Scientist: The target is the biotin carboxyl carrier protein of acetyl-CoA carboxylase, from Staphylococcaceae: MNLEQVDSLIEKMERASLTEISYKDKDVDIKLKREITQAVTQAPQPVQTQAAPQQVQAPAKEVQPEDEGIVVRAPMVGTFYKAPSPEADAYVKVGDKVSSTSVVCILEAMKLFNEIQAEVSGEVTEILVDDGDMVEYNQPLFRLR

The starting minibinder is: NHLSPAERRAAIEELIMIVNAIEFFERWQKLMERKLEAAIKSGASKAEINKLISIVEQYERKKARLRKEFDEIMRMLQ

Co-folded model of the target and the binder:
């Protein structure tokens, strides 16, 4: 019998629902679709849930990663996203100047979404990965000059 | 047997993160599904199509695992 903590859970769940309602104020169609999809929870139920995560220990330095510039490397394993949402602009584009504290991407691992700072300074010359790509620790993500 | 107040608070915060993650993956999955449909229609390379398929399947697996985690935590809070 956990009355007080049940109330706290309900409040946090309502806050999440309220956030979805707020999206309705701006993007009503999107929110309605998300709620219905989540309520079904029957996301085709692909039994592929037992597939081992394809975390390959790809040879971290298979090629000479020593390239002609400064690189922003992944500080963790995760899935790469160049923007906070598909509707948003990318944090950086080729030609942009970044500082060490500039956020350049998100790496997602196990539902945690980490905004990754460049930690180096320079002008972006190349983006080495695409949205949805799994990256390994220390993998080059961006090339700067 | 019962969770401490701190453990219950952490569990509730975990549920919120799970919901946010499911919504995040759903939005990106929709984008990738549109890209997959376009790639098939335009005759993109087999490698590009397979990559997009793998990404979409990865989103489905992530969401399925999160739904199971959500249910498990809800049971612990009861």
């Amino acid at each position: 019998m956990n009355l007080e903590q049940v109330d706290s859970l309900i409040e946090k769940m309502e806050r999440a629902s309220l956030t979805e309602i707020s999206y309705k104020d701006k993007d009503v169609d999107i929110k309605l679709k998300r709620e219905i999809t989540q309520a079904v929870t029957q996301a085709p139920q692909p039994v592929q849930t037992q597939a081992a995560p394809q975390q390959v220990q790809a040879p971290a330095k298979e090629v000479q990663p020593e390239d002609e510039g400064i690189v922003v490397r992944a500080p963790m394993v995760g899935t790469f996203y160049k923007a906070p949402s598909p509707e948003a602009d990318a944090y950086v584009k080729v030609g942009d100047k970044v500082s060490s504290t500039s956020v350049v991407c998100i790496l997602e691992a196990m539902k945690l979404f980490n905004e990754i700072q460049a930690e180096v300074s320079g002008e972006v010359t190349e983006i080495l990965v695409d949205d949805g790509d799994m990256v390994e620790y220390n993998q080059p993500l961006f090339r700067l000059r | 047997n019962h969770l401490s107040p701190a453990e219950r608070r952490a569990a509730i915060e975990e549920l919120i993160m799970i919901v946010n993650a499911i919504e995040f993956f759903e939005r990106w999955q929709k984008l990738m599904e549109r890209k997959l449909e376009a790639a098939i229609k335009s005759g993109a390379s087999k490698a590009e199509i397979n990559k997009l398929i793998s990404i979409v399947e990865q989103y489905e697996r992530k969401k399925a695992r999160l739904r199971k985690e959500f249910d498990e935590i809800m049971r612990m809070l009861q």

Colleague: Every structure and outcome here reflects a computational prediction, not a laboratory measurement.

Scientist: The first binder mutant is p.Ile22Leu/p.Leu31His, in helix 1. Ile22 has no steady partner, and Leu31 rests on target Pro86. What verdict would you give it?

Colleague: Favourable; predicted binding goes up, making this the running best. His31 keeps the proline contact, Leu22 reaches target Tyr23, and a shifted pose brings binder Arg67 to target Asp25 and Val28. The added contacts may explain the gain, though neither substitution is isolated.

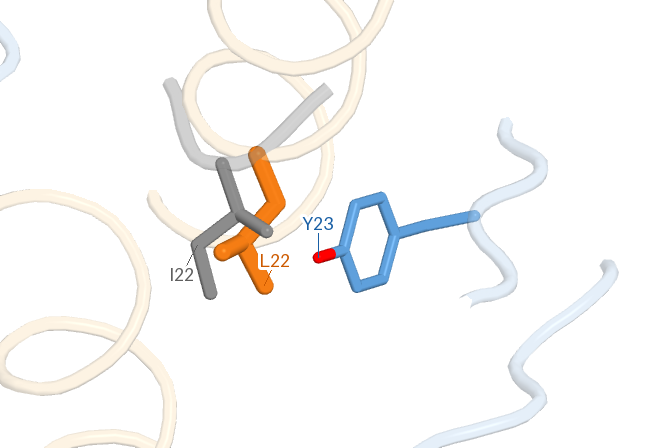
Binder p.Ile22Leu beside target Tyr23, with the old side chain gray, the new one orange and the target's residues blue. Throughout, dashed lines are the polar contacts of just the one model drawn; the description keeps to bonds found in a majority of the models.

Scientist: Verdict on p.Phe25His/p.Ile55Ser/p.Glu69Trp? Binder Phe25 lies against target Glu108 and Phe113, while in helix 2, Ile55 meets target Gly132 and Glu69 pairs with target Lys111.

Colleague: Strongly detrimental, by prediction. His25 loses target Phe113, Ser55 makes no lasting contact, and Trp69 trades the salt bridge for packing against target Met110 and Lys111. Giving up both hydrophobic contact and a charge pair probably hurts.

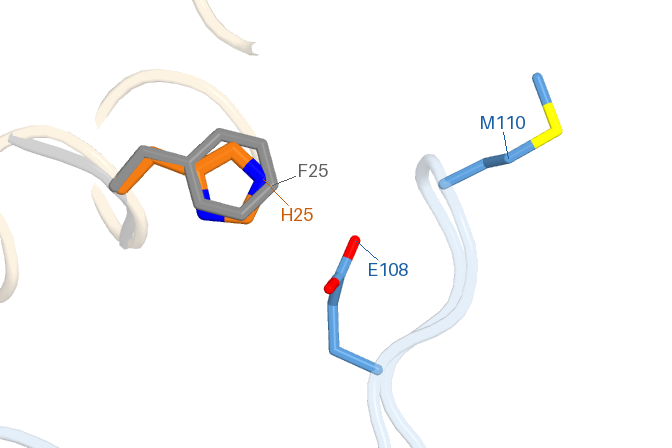
Binder p.Phe25His with target Glu108 and Met110, the old binder overlaid on the new pose.

Scientist: Assume p.Met17Ile/p.Arg27Glu/p.Lys41Arg were introduced. Met17 grazes target Lys111 and Leu112, Arg27 touches target Pro86 and pairs with its neighbour Glu87, and Lys41 has no partner. Is binding predicted to drop?

Colleague: No, it's predicted to rise, and all three join the running best. Ile17 settles against target Lys111, Glu27 keeps the proline contact, and binder Arg34 takes over the salt bridge. Arg41 stays free. Branched isoleucine may fit the lysine's hydrocarbon stem better.

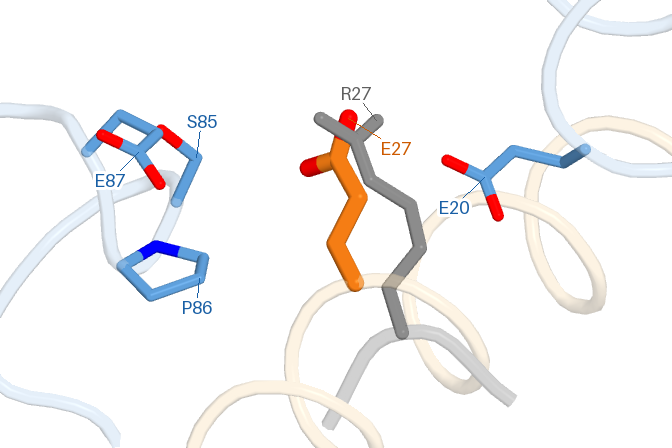
Binder p.Arg27Glu with target Glu20, Ser85, Pro86 and Glu87.

Scientist: Is p.Glu13Leu/p.Phe25Lys/p.Lys51Tyr/p.Arg67Asn a help, a hindrance, or neither? Phe25 covers target Glu108 and Phe113, Lys51 pairs with target Asp133, and the other two currently lack partners.

Colleague: A predicted hindrance. In a different pose, Lys25 pairs with target Glu108 and hydrogen-bonds to the target's Met110 backbone, while Tyr51 hydrogen-bonds to the aspartate. These polar contacts apparently cannot replace the aromatic packing.

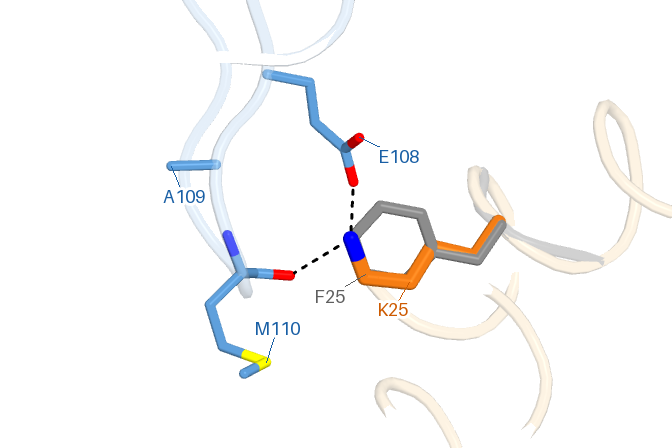
Binder p.Phe25Lys with target Glu108, Ala109 and Met110, the old binder overlaid on the new pose.

Scientist: How would you judge p.Arg8Leu/p.Ile17Met/p.Asn20Val/p.Phe24Ile? Ile17 leans on target Lys111 and Phe24 on target Tyr81 and Phe113. Arg8 and Asn20 are unengaged.

Colleague: Unfavourable; modelled binding goes down. Met17 only brushes the lysine, and Ile24 loses the tyrosine, although it and Val20 reach target Pro46. Isoleucine probably cannot span the target's aromatic pair as a phenyl ring does.

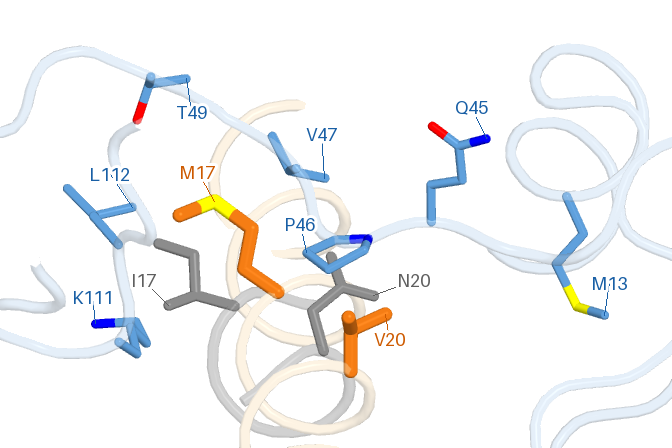
Binder p.Ile17Met/p.Asn20Val with target residues including Pro46, Lys111 and Leu112.

Scientist: Verdict on p.Glu23Lys/p.Phe25Ile/p.Lys30Gly/p.Tyr59Val? Glu23 skims target Ala16, Phe25 meets target Glu108 and Phe113, Lys30 is free, and Tyr59 packs and hydrogen-bonds with target Tyr81.

Colleague: Detrimental in the prediction. The binder sits differently, and none of the new residues holds a contact. Losing the Phe25 ring is a plausible cause, and glycine may also loosen helix 1.

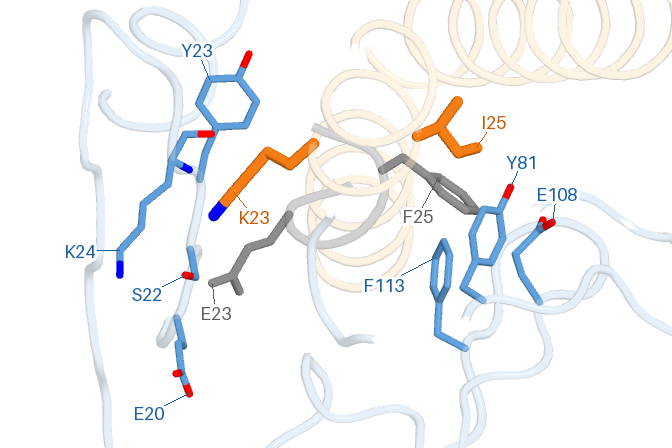
Binder p.Glu23Lys/p.Phe25Ile with target residues including Tyr23, Tyr81, Glu108 and Phe113.

Scientist: Take p.Ala21Met/p.Phe24Ile/p.Arg34Gln/p.Tyr59Pro. Ala21 nestles against target Lys111 and Phe113, Phe24 and Tyr59 share target Tyr81, and Arg34 pairs with target Glu87. Is binding predicted to drop?

Colleague: Yes, predicted to drop sharply. No reliable pose emerges, so contacts cannot explain it. On general grounds, proline could disrupt helix 2, and methionine could crowd a space that suits alanine.

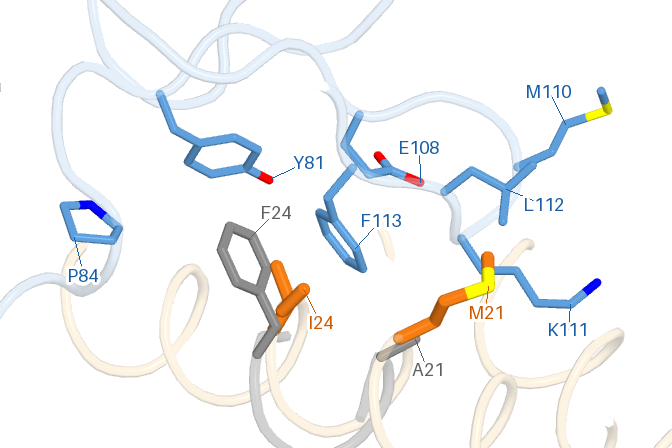
Binder p.Ala21Met/p.Phe24Ile laid onto the earlier design's pose, with target residues including Tyr81, Lys111 and Phe113.

Scientist: Would p.Ile17Met/p.His31Tyr/p.Ser42Arg help, hinder, or neither? Ile17 contacts target Lys111, His31 contacts target Pro86, and Ser42 has no partner.

Colleague: It's expected to hinder. The pose changes, yet Met17 and Tyr31 keep those partners and Arg42 finds none. The contacts offer no clear explanation, though the result fits a preference for isoleucine at binder position 17.

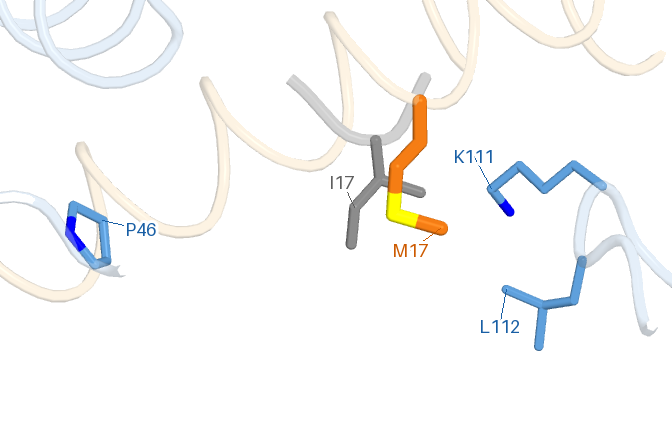
Binder p.Ile17Met with target Pro46, Lys111 and Leu112.

Scientist: What verdict would you give p.Met32His/p.Ala44Ser/p.Glu48Arg/p.Ile73Thr? Met32 rests against target Asp131. Ala44 in the binder's loop and the two helix 2 residues touch nothing consistently.

Colleague: Favourable; computed binding goes up, and all four enter the running best. His32 keeps the packing and adds a hydrogen bond to the aspartate's backbone, while binder Leu22 and Glu23 move against target Tyr23. The bond, which methionine's side chain cannot donate, may contribute.

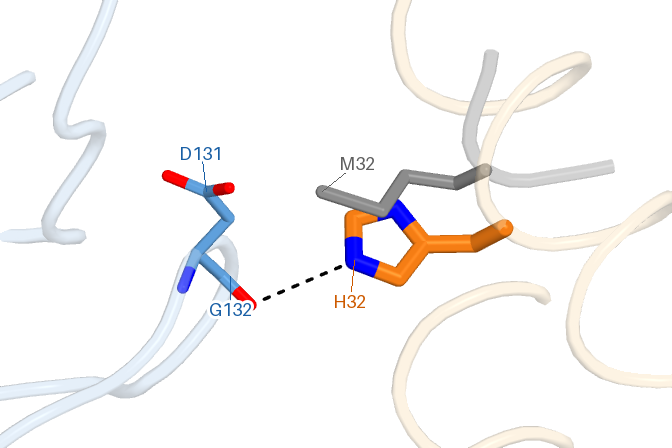
Binder p.Met32His with target Asp131 and Gly132.

Scientist: Next is p.Trp28Arg/p.His32Gln/p.Arg67Trp/p.Phe70Trp. Trp28 spreads across target Tyr81, Ala83, Ser85, Pro86 and Asp131, sharing the last with His32. Arg67 meets target Asp25 and Val28, and Phe70 target Ile30. Verdict?

Colleague: Predicted to be very detrimental. In a different pose, Arg28 hydrogen-bonds to the backbone of target Ala83, but neither it nor Gln32 holds target Asp131. Trp67 disengages, and Trp70 finds target Met13. Flexible, charged arginine is probably a poor substitute for the broad indole ring.

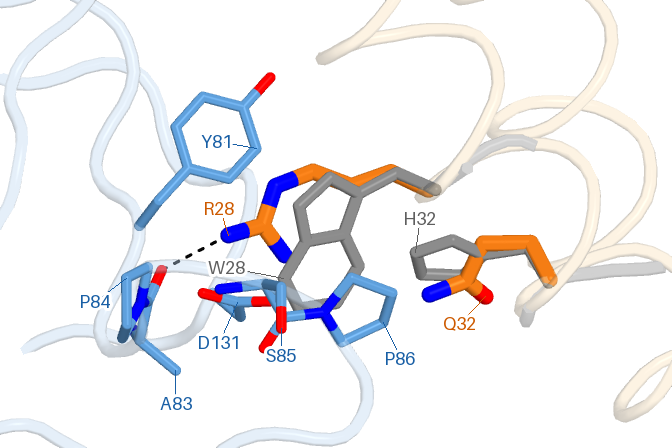
Binder p.Trp28Arg/p.His32Gln with target residues including Tyr81, Ala83, Pro86 and Asp131, the old binder overlaid on the new pose.

Scientist: Suppose p.Arg9Glu/p.Asn20Asp/p.His32Phe/p.Tyr59Leu goes in. Arg9 and Asn20 are free, while His32 hydrogen-bonds to target Asp131 and Tyr59 to target Tyr81. Does predicted binding fall?

Colleague: No, it's predicted to rise, and this becomes the running best. Asp20 forms a salt bridge with target Lys12, and binder Val19 and Glu26 settle onto the target's helical Leu9, Lys12 and Ala16. Phe32 still touches the aspartate, and Leu59 just grazes the tyrosine. Both old hydrogen bonds seem dispensable, perhaps offset by the new packing.

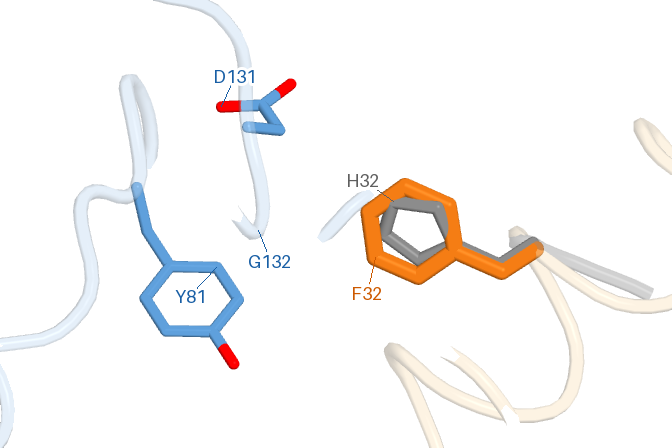
Binder p.His32Phe with target Tyr81, Asp131 and Gly132, the old binder overlaid on the new pose.

Scientist: Is p.Ile16Ser/p.Asp20Gly/p.Phe24Ile/p.Phe25Trp a help, a hindrance, or neither? Ile16 is unengaged, Asp20 pairs with target Lys12, and the phenylalanines together cover target Tyr81, Glu108 and Phe113.

Colleague: A major hindrance, as modelled. Gly20 loses the salt bridge and Ile24 the tyrosine. Trp25 keeps its partners and adds target Lys111, but binder Ala21 and Trp28 each lose some packing. The larger ring may displace its neighbours, although the other substitutions could also explain the loss.

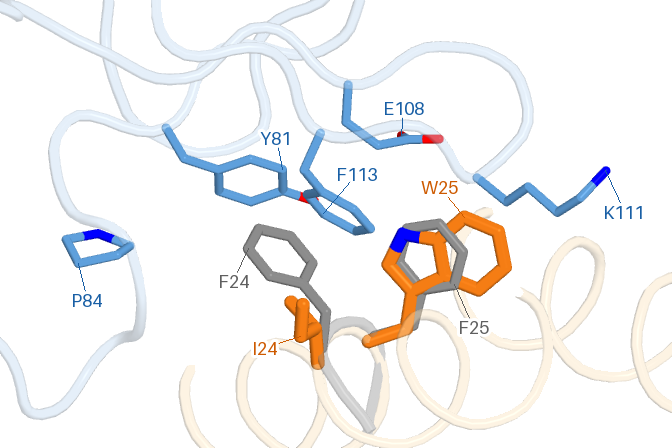
Binder p.Phe24Ile/p.Phe25Trp with target residues including Tyr81, Glu108 and Phe113, the old binder overlaid on the new pose.

Scientist: How would you rate p.Glu27Arg/p.Phe32Met? Glu27 sits against target Pro86, and Phe32 against target Asp131.

Colleague: Neutral; predicted binding is flat, so the running best stands. Both restored residues keep those partners despite a different pose. These positions seem to accept more than one kind of side chain, which cautions against crediting either for the earlier gains.

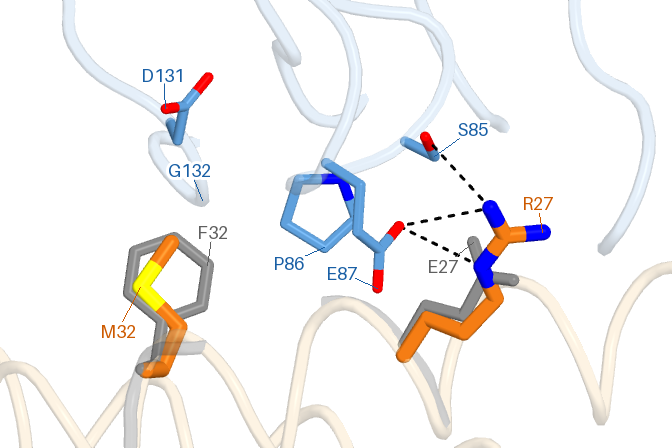
Binder p.Glu27Arg/p.Phe32Met with target residues including Pro86, Glu87 and Asp131, the old binder overlaid on the new pose.

Scientist: Verdict on p.Glu23Trp/p.His31Met/p.Gln58Asn/p.Lys62His? Glu23 pairs with target Arg15, His31 touches target Pro86, and Gln58 skims target Thr79, Gly132 and Met134. Lys62 hydrogen-bonds to that threonine and pairs with target Glu108.

Colleague: Heavily detrimental to expected binding. The binder sits differently, and of the new residues only Met31 keeps a contact. The lost salt bridges are likely contributors: tryptophan has no charge, and histidine is shorter than lysine and mostly neutral.

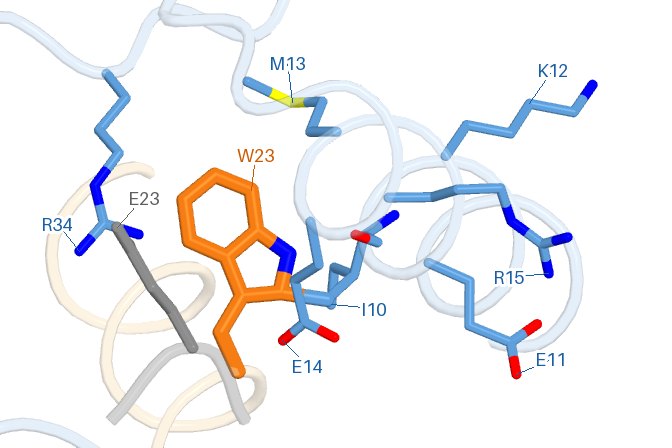
Binder p.Glu23Trp with target residues including Lys12, Met13 and Arg15.

Scientist: Assume p.Leu15Ile/p.Leu22Lys/p.Glu26Lys. Leu15 brushes target Leu9, while Leu22 grazes target Ala16 and Glu26 rests on it. Is a drop predicted?

Colleague: No, binding is predicted to stay level, and these aren't kept. Binder Ile15 and Ile12 take over from Val19 against target Leu9, while the lysines only skim target Glu20 and Thr19. These positions probably lie at the rim, where charge changes are more easily tolerated.

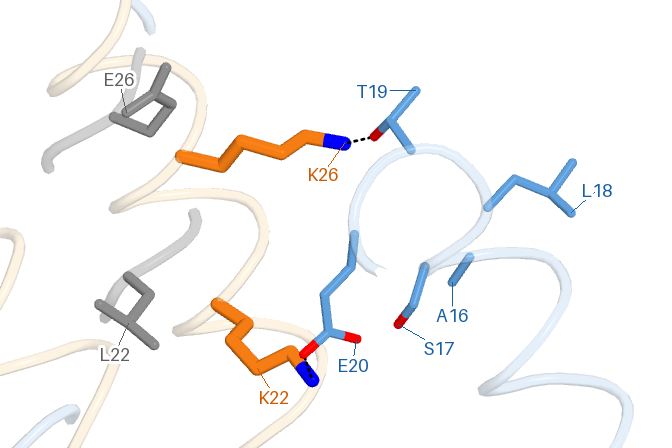
Binder p.Leu22Lys/p.Glu26Lys with target residues including Ala16, Thr19 and Glu20.

Scientist: Does p.Asp20Asn/p.Lys51His/p.Leu66Gly help, hinder, or neither? Asp20 pairs with target Lys12, Lys51 with target Asp130 and Asp133, and Leu66 lies against target Lys111.

Colleague: Neither, really, by prediction, so the running best is unchanged. Asn20 and Gly66 lose their contacts, and His51 hydrogen-bonds to target Asp133. Those salt bridges may be worth little, as often happens when water competes for the charges.

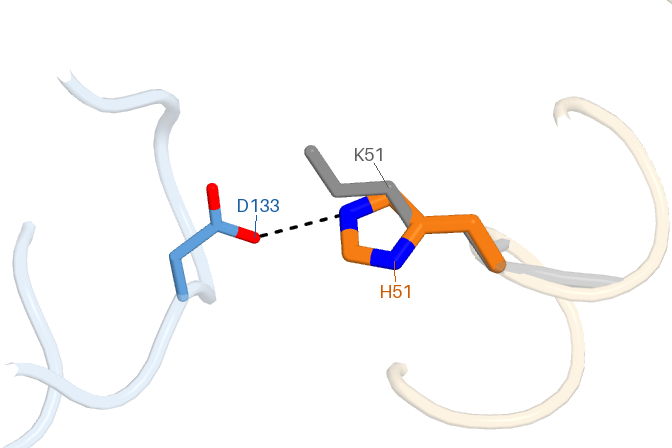
Binder p.Lys51His with target Asp133, the old binder overlaid on the new pose.

Scientist: What verdict would you give p.Asp20Asn/p.Glu23Lys/p.Trp28Arg/p.His31Tyr? The acids pair with target Lys12 and Arg15. Trp28 spans the target's Tyr81, Asp131 and Pro86 loop, which His31 also touches.

Colleague: Very unfavourable; predicted binding falls steeply. Both salt bridges go, Lys23 moves to target Ser22 and Tyr23, and Arg28 again misses target Asp131, while Tyr31 keeps the proline. Since Asn20 is tolerated in the previous mutant, the lost indole and reversed charge are likelier causes.

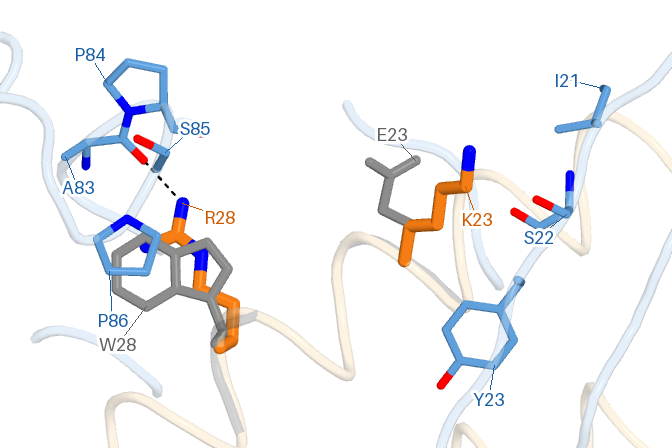
Binder p.Glu23Lys/p.Trp28Arg with target residues including Ser22, Tyr23, Ala83 and Pro86, the old binder overlaid on the new pose.

Scientist: Verdict on p.Leu22Phe/p.Glu23Asp/p.Glu26Asp/p.Leu59Lys? Leu22 and Glu26 lie by target Ala16, Glu23 pairs with target Arg15, and Leu59 grazes target Tyr81.

Colleague: Severely detrimental, as computed. Phe22 reaches target Met13 and Lys59 hydrogen-bonds to the tyrosine, but neither aspartate holds a partner, and binder Ile18 leaves target Lys111. Aspartate is shorter than glutamate and less suited to helices, so keeping the charge may not suffice.

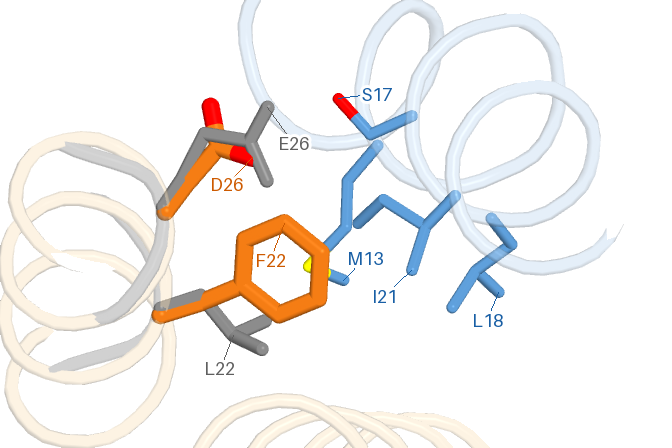
Binder p.Leu22Phe/p.Glu26Asp with target Met13, Ser17, Leu18 and Ile21, the old binder overlaid on the new pose.

Scientist: Consider p.Ile12Leu/p.Phe25Asn/p.Lys51Ala/p.Leu66Val. Ile12 touches target Met1, Phe25 target Glu108 and Phe113, Lys51 target Asp130 and Asp133, and Leu66 target Lys111. Is binding predicted to drop?

Colleague: Yes, predicted to drop a long way. Leu12 and Ala51 disengage, while Asn25 and Val66 make only glancing contacts. Binder positions 51 and 66 tolerate other changes, so suspicion falls mainly on replacing the Phe25 ring with a small polar group.

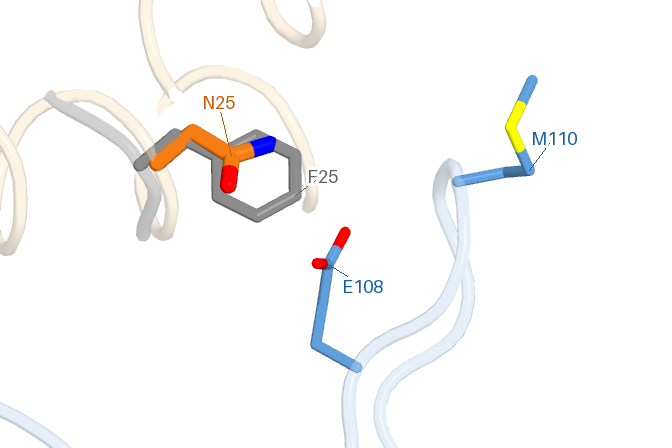
Binder p.Phe25Asn with target Glu108 and Met110, the old binder overlaid on the new pose.

Scientist: Which design comes out best overall?

Colleague: The one carrying p.Arg9Glu/p.Met17Ile/p.Asn20Asp/p.Ile22Leu/p.Arg27Glu/p.Leu31His/p.Met32Phe/p.Lys41Arg/p.Ala44Ser/p.Glu48Arg/p.Tyr59Leu/p.Ile73Thr. It is predicted to bind far better than the start, with a confidently modelled interface: NHLSPAEREAAIEELIIIVDALEFFEEWQKHFERKLEAAIRSGSSKARINKLISIVEQLERKKARLRKEFDETMRMLQ

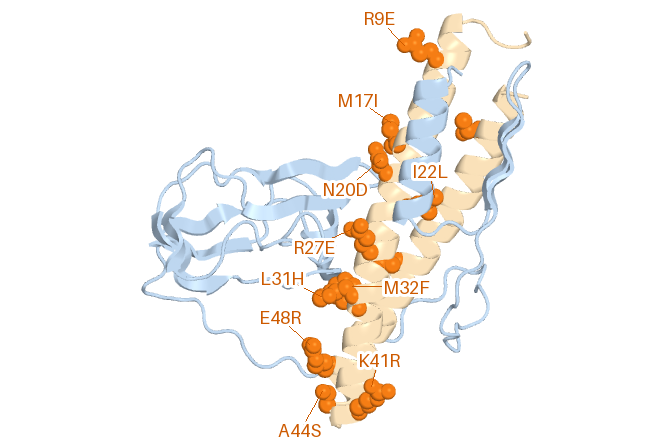
The whole final complex, with the target pale blue, the binder pale orange and side chains that differ from the start as orange spheres.

Scientist: So what does this target want from a binder?

Colleague: The predictions favour an aromatic core on helix 1: Phe24 against target Tyr81 and Phe113, Phe25 against target Glu108 and Phe113, and Trp28 spanning the target's Pro86 loop and Asp131. Beside it, compact hydrophobic Ile17, Ile18 and Ala21 meet target Lys111, whose charge pairs with binder Glu14 and Glu69. Long charged side chains also appear useful, with Glu23 reaching target Arg15 and Lys62 reaching target Glu108. Binder positions 20, 27, 32, 51 and 66 allow some variation.

Because the substitutions come in groups, each residue's role is an inference. Still, the predictions argue against replacing the core aromatics, even with a larger ring, against shortening Glu23 or reversing its charge, and against putting proline inside a helix.